# Nanobody variants against a 4'-phosphopantetheinyl transferase domain-containing protein

Target sequence: MEQWLELPSEAITFISAPGLAPRLMIDGLPEPGFSISHEAGFSLAAVNLNGALGVDLMQVQPVPDWQVVARDYLGPDVGARLRDVSETMRPVAFARAWCEREAFLKLHGRELGEWIEVGQLEGVGIEVELGTNMVGVVALKWPRCVALSRQVSSDSVIAFQ

Starting nanobody: EVQLVESGGGLVQPGGSLRLSCAASGFAFSMQEMSWVRQAPGKGLEWVAVIYYWGNRKVYVDSVKGRFTISRDNAKKSLYLQMNSLRAEDTAVYYCARLYIIGGPGPGPRGGVRGQGTLVTVSS

The site on this 4'-phosphopantetheinyl transferase domain-containing protein spans helices, strands and loops. The nanobody's CDR1 and CDR2 face the target's helical residues V78, R81, R96 and E100. CDR3 runs alongside target residues I126 to E129, and the framework rests against the target loop from W142 to C145.

All structures and shifts in binding here come from computation, not experiment. Each mutant is compared with the parent sequence, meaning the best design up to that point.

## G55K

Binder G55, in CDR2, lies just within reach of target D77. With lysine here, the mutant is predicted to bind far worse. It yields no reliable structure, so the cause is uncertain, though a long, positive side chain may sit poorly near target R81.

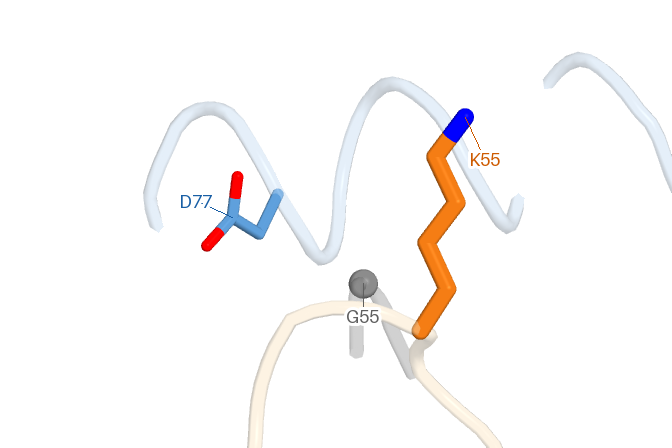
G55K laid onto the parent's pose, with the old residue in gray, the new one in orange and target D77 in blue. Only one of the repeated predictions is pictured each time, with dashes for its possible hydrogen bonds; the text counts only contacts that most of the models share.

## Y100D

Binder Y100, in CDR3, lies against target E127 and E129. The calculation strongly disfavors aspartate. No dependable pose emerges, but repulsion is a plausible reason, since the change puts a negative charge beside two glutamates.

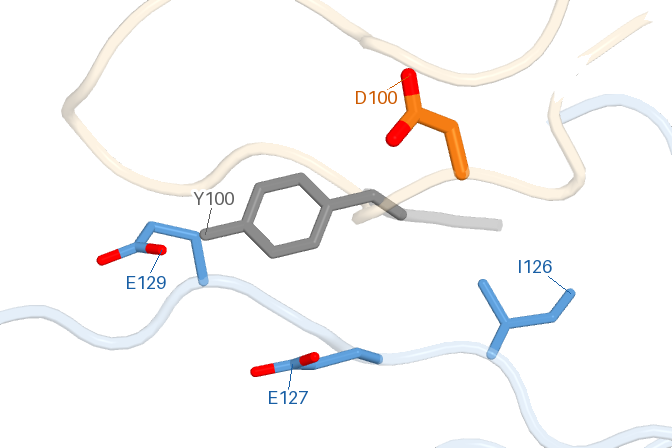
Y100D with target I126, E127 and E129.

## W54F and I102H

In CDR2, binder W54 covers target V78, R81, L82, A93, R96 and A97, while I102 in CDR3 makes a backbone hydrogen bond to target S149. The double mutant is predicted to bind worse.

H102 keeps that bond and adds one to target E129, but F54 reaches only V78 and R81. The smaller ring probably fills the helical surface less well, although the two changes cannot be separated.

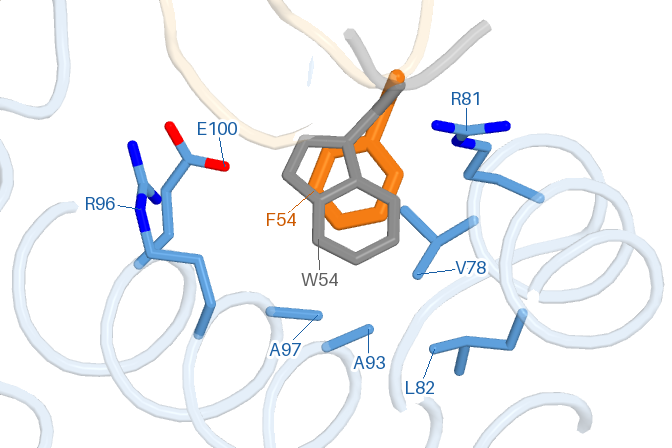
W54F among target residues including V78, R81, R96 and A97.

## Y52N

Binder Y52, in CDR2, rests on target E100 and hydrogen-bonds to both that residue and the backbone of target G125. Asparagine leaves predicted binding about the same, and the change is not kept.

N52 only grazes E100, but binder M31 and Y53 gain contacts with target R96, which may offset the loss.

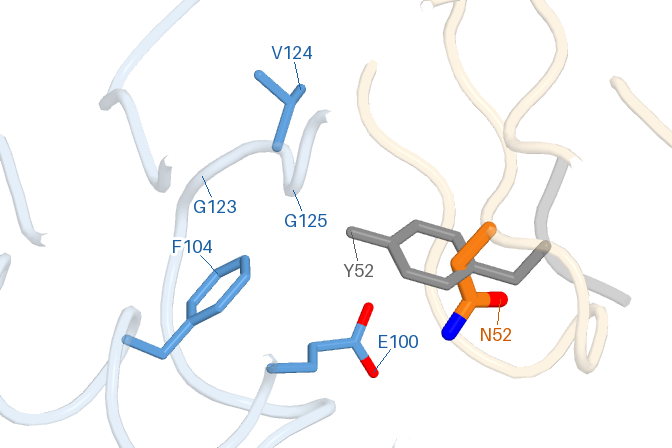
Y52N with target E100, F104 and G123 to G125.

## L99D

Binder L99, in CDR3, sits against target I126 and pairs backbone to backbone with target E127. Predicted binding is far worse with aspartate. The complex cannot be modelled with confidence, but burying a charge against a hydrophobic side chain would be expected to cost a great deal.

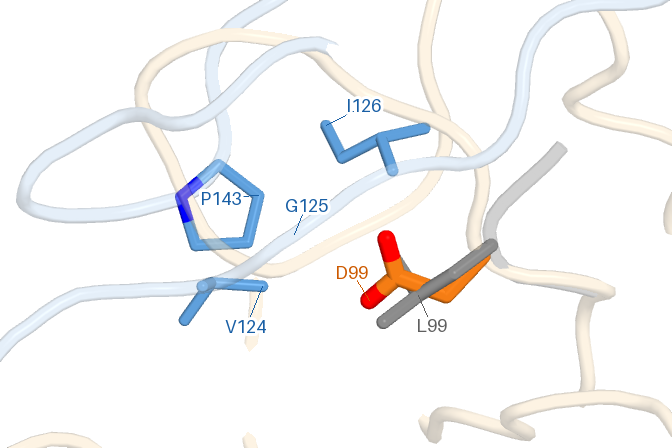
L99D laid onto the parent's pose, with target V124, G125, I126 and P143.

## N56S and R110W

Neither binder N56 in CDR2 nor R110 in CDR3 has a consistent contact with the target. Together the changes are favored by the calculation, and this mutant becomes the parent sequence.

S56 hydrogen-bonds to target D77, and W110 brushes target C145. CDR3 also rearranges: binder Y100 moves to target I126 and the R144 backbone, while binder I101 leaves I126 for E127. Either change, or the rearrangement, could account for the gain.

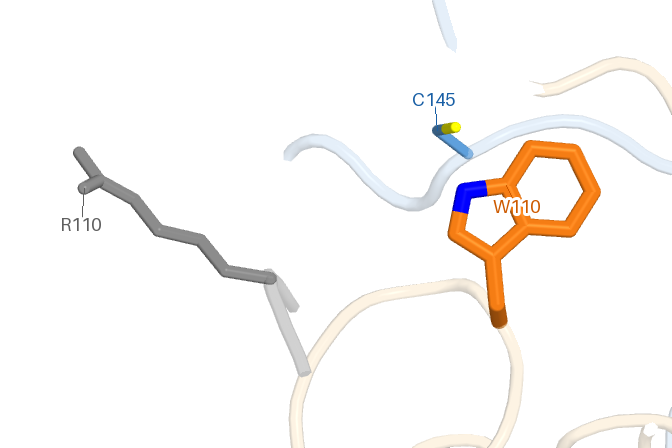
R110W beside target C145, with the old binder laid onto the new pose.

## S56A and I101N

Binder S56 hydrogen-bonds to target D77, and I101 in CDR3 now lies against target E127 and E129. This pair is disfavored by the calculation.

A56 still touches D77 but has no hydroxyl to bond with, and N101 scarcely reaches the glutamates. Binder L99 also loses target I126. The missing bond and looser CDR3 packing may both contribute.

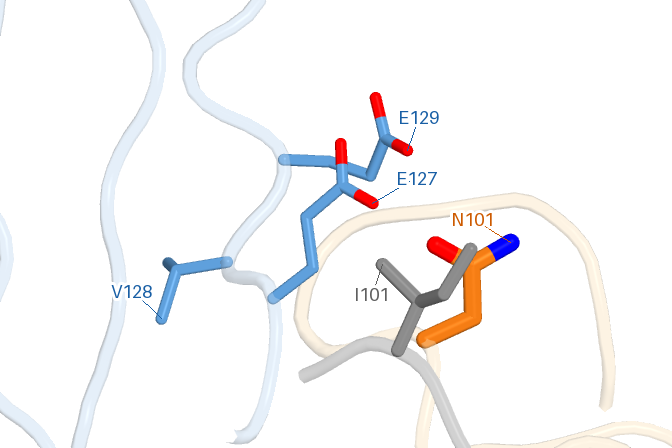
I101N with target E127, V128 and E129.

## R57N

Binder R57, in CDR2, contacts target F104 and Q120 and hydrogen-bonds to the target backbone at L121 and G123. The calculation finds little difference with asparagine, so the parent sequence stands.

N57 keeps the G123 bond and forms one to Q120, while binder Y52 gains packing against target F104 and V124. A shorter polar residue seems adequate here.

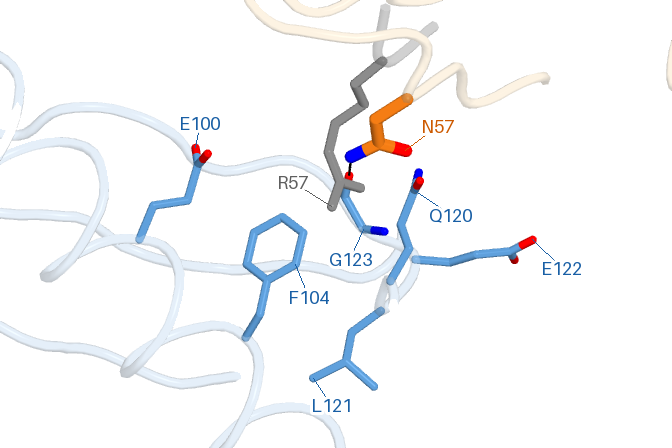
R57N with target E100, F104 and Q120 to G123.

## Y100N

In the current parent sequence, binder Y100 touches target I126 and hydrogen-bonds to the backbone of target R144. The asparagine mutant is predicted to bind about equally well and is not carried forward.

N100 hydrogen-bonds to target E129. Although aspartate was tried in an earlier parent, the contrast suggests that its charge mattered more than the loss of the ring.

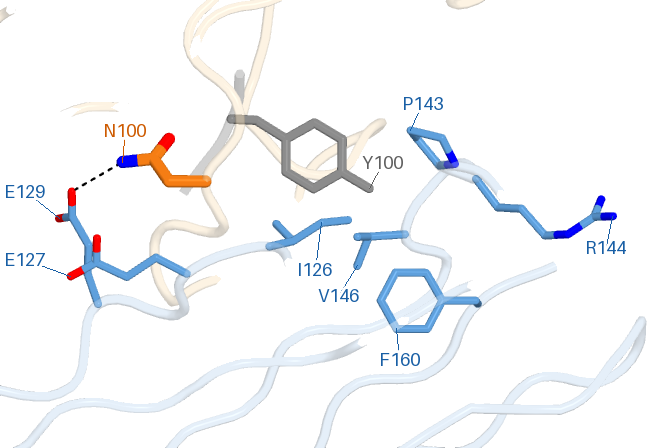
Y100N among target residues including I126, E127, E129 and R144.

## E33Q

Binder E33, in CDR1, forms a salt bridge with target R96. Glutamine is neither favored nor disfavored, and E33 stays.

The pose shifts, leaving Q33 in faint contact with target E100 while binder M31 picks up target A93 and R96. Losing the salt bridge may be balanced by removing a negative charge from an acidic neighborhood.

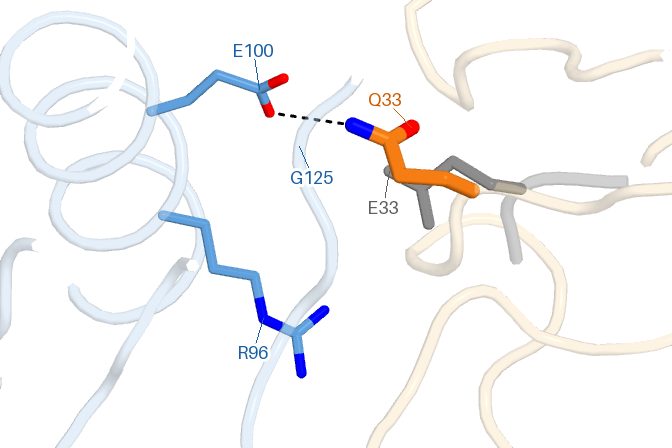
E33Q with target R96, E100 and G125.

## I102T

Binder I102 now occupies the hydrophobic patch of target I126, V128, V146, I158 and F160, and pairs with the target backbone at E127 and E129. The threonine mutant is predicted to bind better and becomes the parent sequence.

The pose shifts, with T102 making a backbone hydrogen bond to target S149 and binder Y100 returning to target E127. Adjacent isoleucines may have competed for one patch, so a more polar residue at 102 could settle CDR3 with I101 in that place.

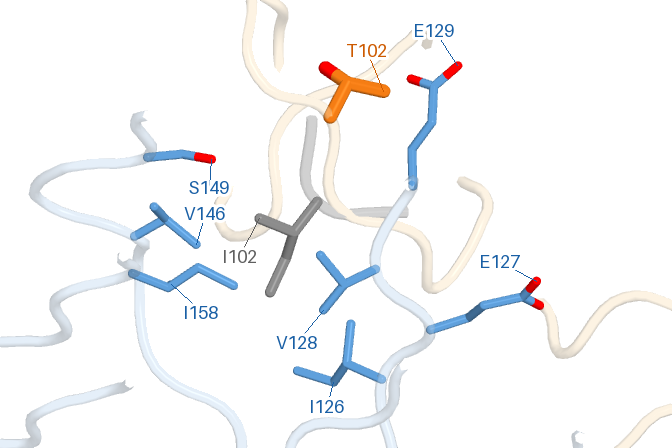
I102T among target residues including I126, V128, V146, S149 and I158.

## G55I

Binder G55 makes only glancing contact with target R81 in this parent sequence. The calculation favors isoleucine, and the change is carried forward.

I55 meets target V78. Nearby, binder Y53 gains a hydrogen bond to target E127, and W54 moves its packing from target R81 to R96 and A97. A hydrophobic partner for V78 probably helps seat CDR2, which suggests that bulk alone was not lysine's problem.

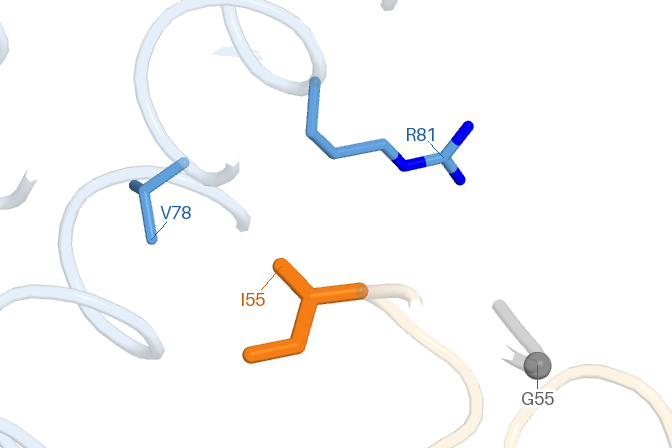
G55I with target V78 and R81, the old binder laid onto the new pose.

## Y53Q

Binder Y53, in CDR2, hydrogen-bonds to target E127. With glutamine, predicted binding is worse.

Q53 loses that bond and only skims target R81, and the salt bridge between binder R57 and target E100 also disappears. Glutamine may lack the reach and rigidity that tyrosine provides.

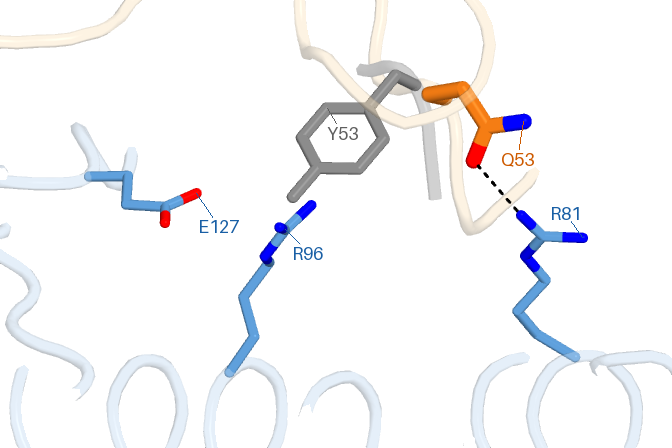
Y53Q with target R81, R96 and E127.

## Y53T and L99V

Binder Y53 bonds to target E127, while L99 nestles against target I126 and P143. The calculation disfavors this mutant by a wide margin.

T53 makes only slight contact with target R81, and V99 keeps I126 but not P143. Binder W47 also loses target R144 and C145. Shortening both side chains probably loosens two parts of the interface, though each one's share is unknown.

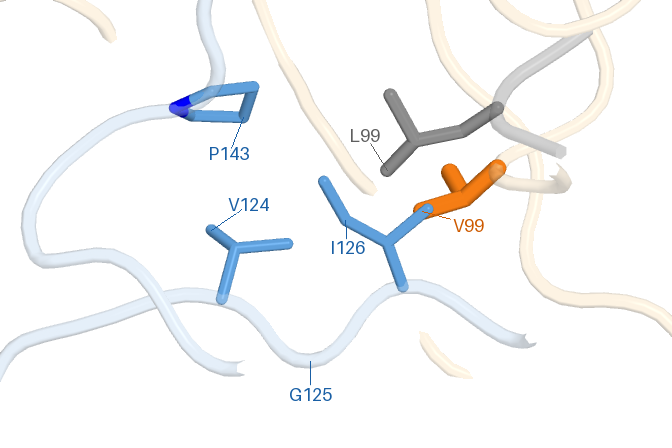
L99V with target V124, G125, I126 and P143.

## Y52F

Binder Y52 lies against target E100 and hydrogen-bonds to it and to the target G125 backbone. The phenylalanine mutant is predicted to bind worse.

Without the hydroxyl both bonds vanish, and the ring rests on target V124. Binder Y53 also loses its bond to target E127. Since asparagine was tolerated in an earlier parent, the trouble may be a wholly nonpolar ring in a polar spot.

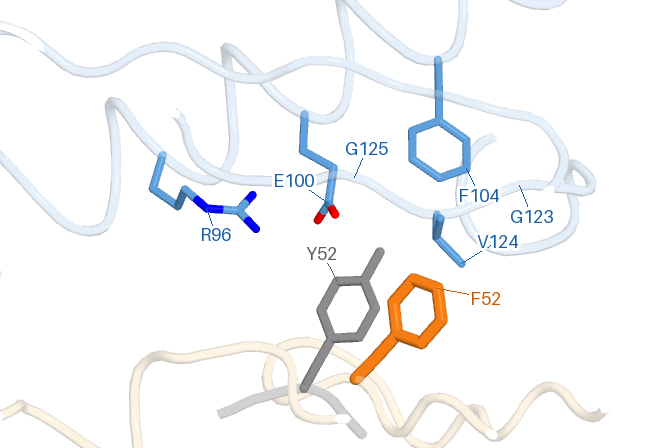
Y52F with target R96, E100, F104 and G123 to G125.

## W54D

Binder W54 lies across target R96, A97 and E100 and makes a backbone hydrogen bond to target R81. Aspartate gives a mutant predicted to bind far worse.

D54 gives up that packing and sits close to the like charge of target D77. Lost surface and repulsion probably act together.

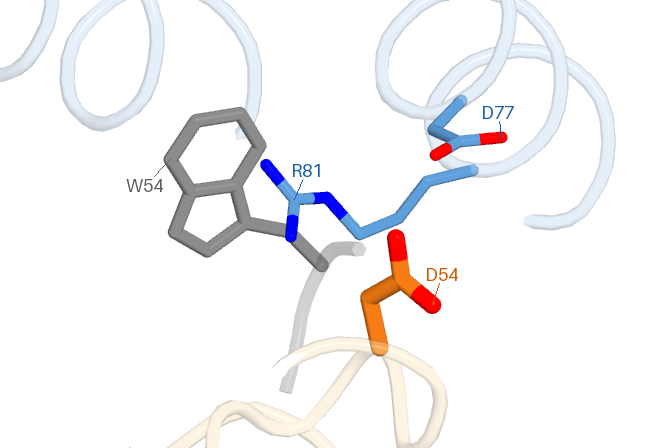
W54D with target D77 and R81, the old binder laid onto the new pose.

## G55I, N56S, I102T and R110W together

The best design of the series is the G55I mutant, which also carries N56S, I102T and R110W. It is predicted to bind far better than the starting nanobody, and its interface is modelled with confidence.

Final nanobody: EVQLVESGGGLVQPGGSLRLSCAASGFAFSMQEMSWVRQAPGKGLEWVAVIYYWISRKVYVDSVKGRFTISRDNAKKSLYLQMNSLRAEDTAVYYCARLYITGGPGPGPWGGVRGQGTLVTVSS

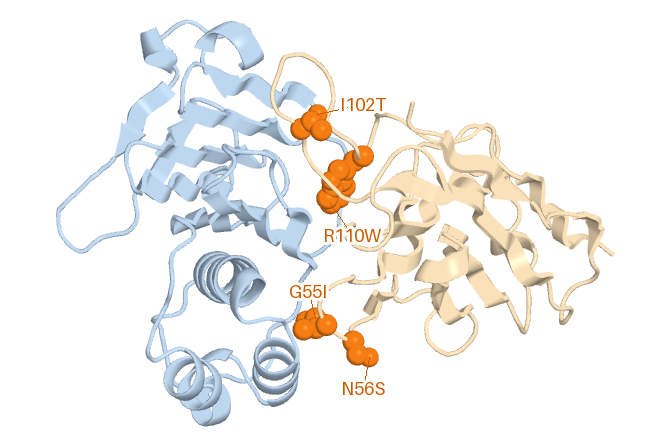
The whole final complex, with the target in pale blue, the binder in pale orange and the side chains that differ from the start as orange spheres.

## What the target wants from a binder

In CDR2, the predictions favor tryptophan at 54 and a hydrophobic residue such as isoleucine at 55 against the target's helices. Tyrosines at binder 52 and 53 supply hydrogen bonds to target E100 and E127. Binder S56 and W110 are favored as a pair, with their separate contributions unresolved.

In CDR3, the preferred arrangement has L99 against target I126 and P143, I101 in the hydrophobic patch with its backbone paired to the target's, and a small polar threonine at 102. Binder W47, V59 and V61 cover the target loop around W142, though none was varied. Binder positions 33, 57 and 100 each accept a neutral amide with little predicted effect.

The calculations argue against aspartate at binder 54, 99 or 100, lysine at 55, phenylalanine at 52 and shorter side chains at 53.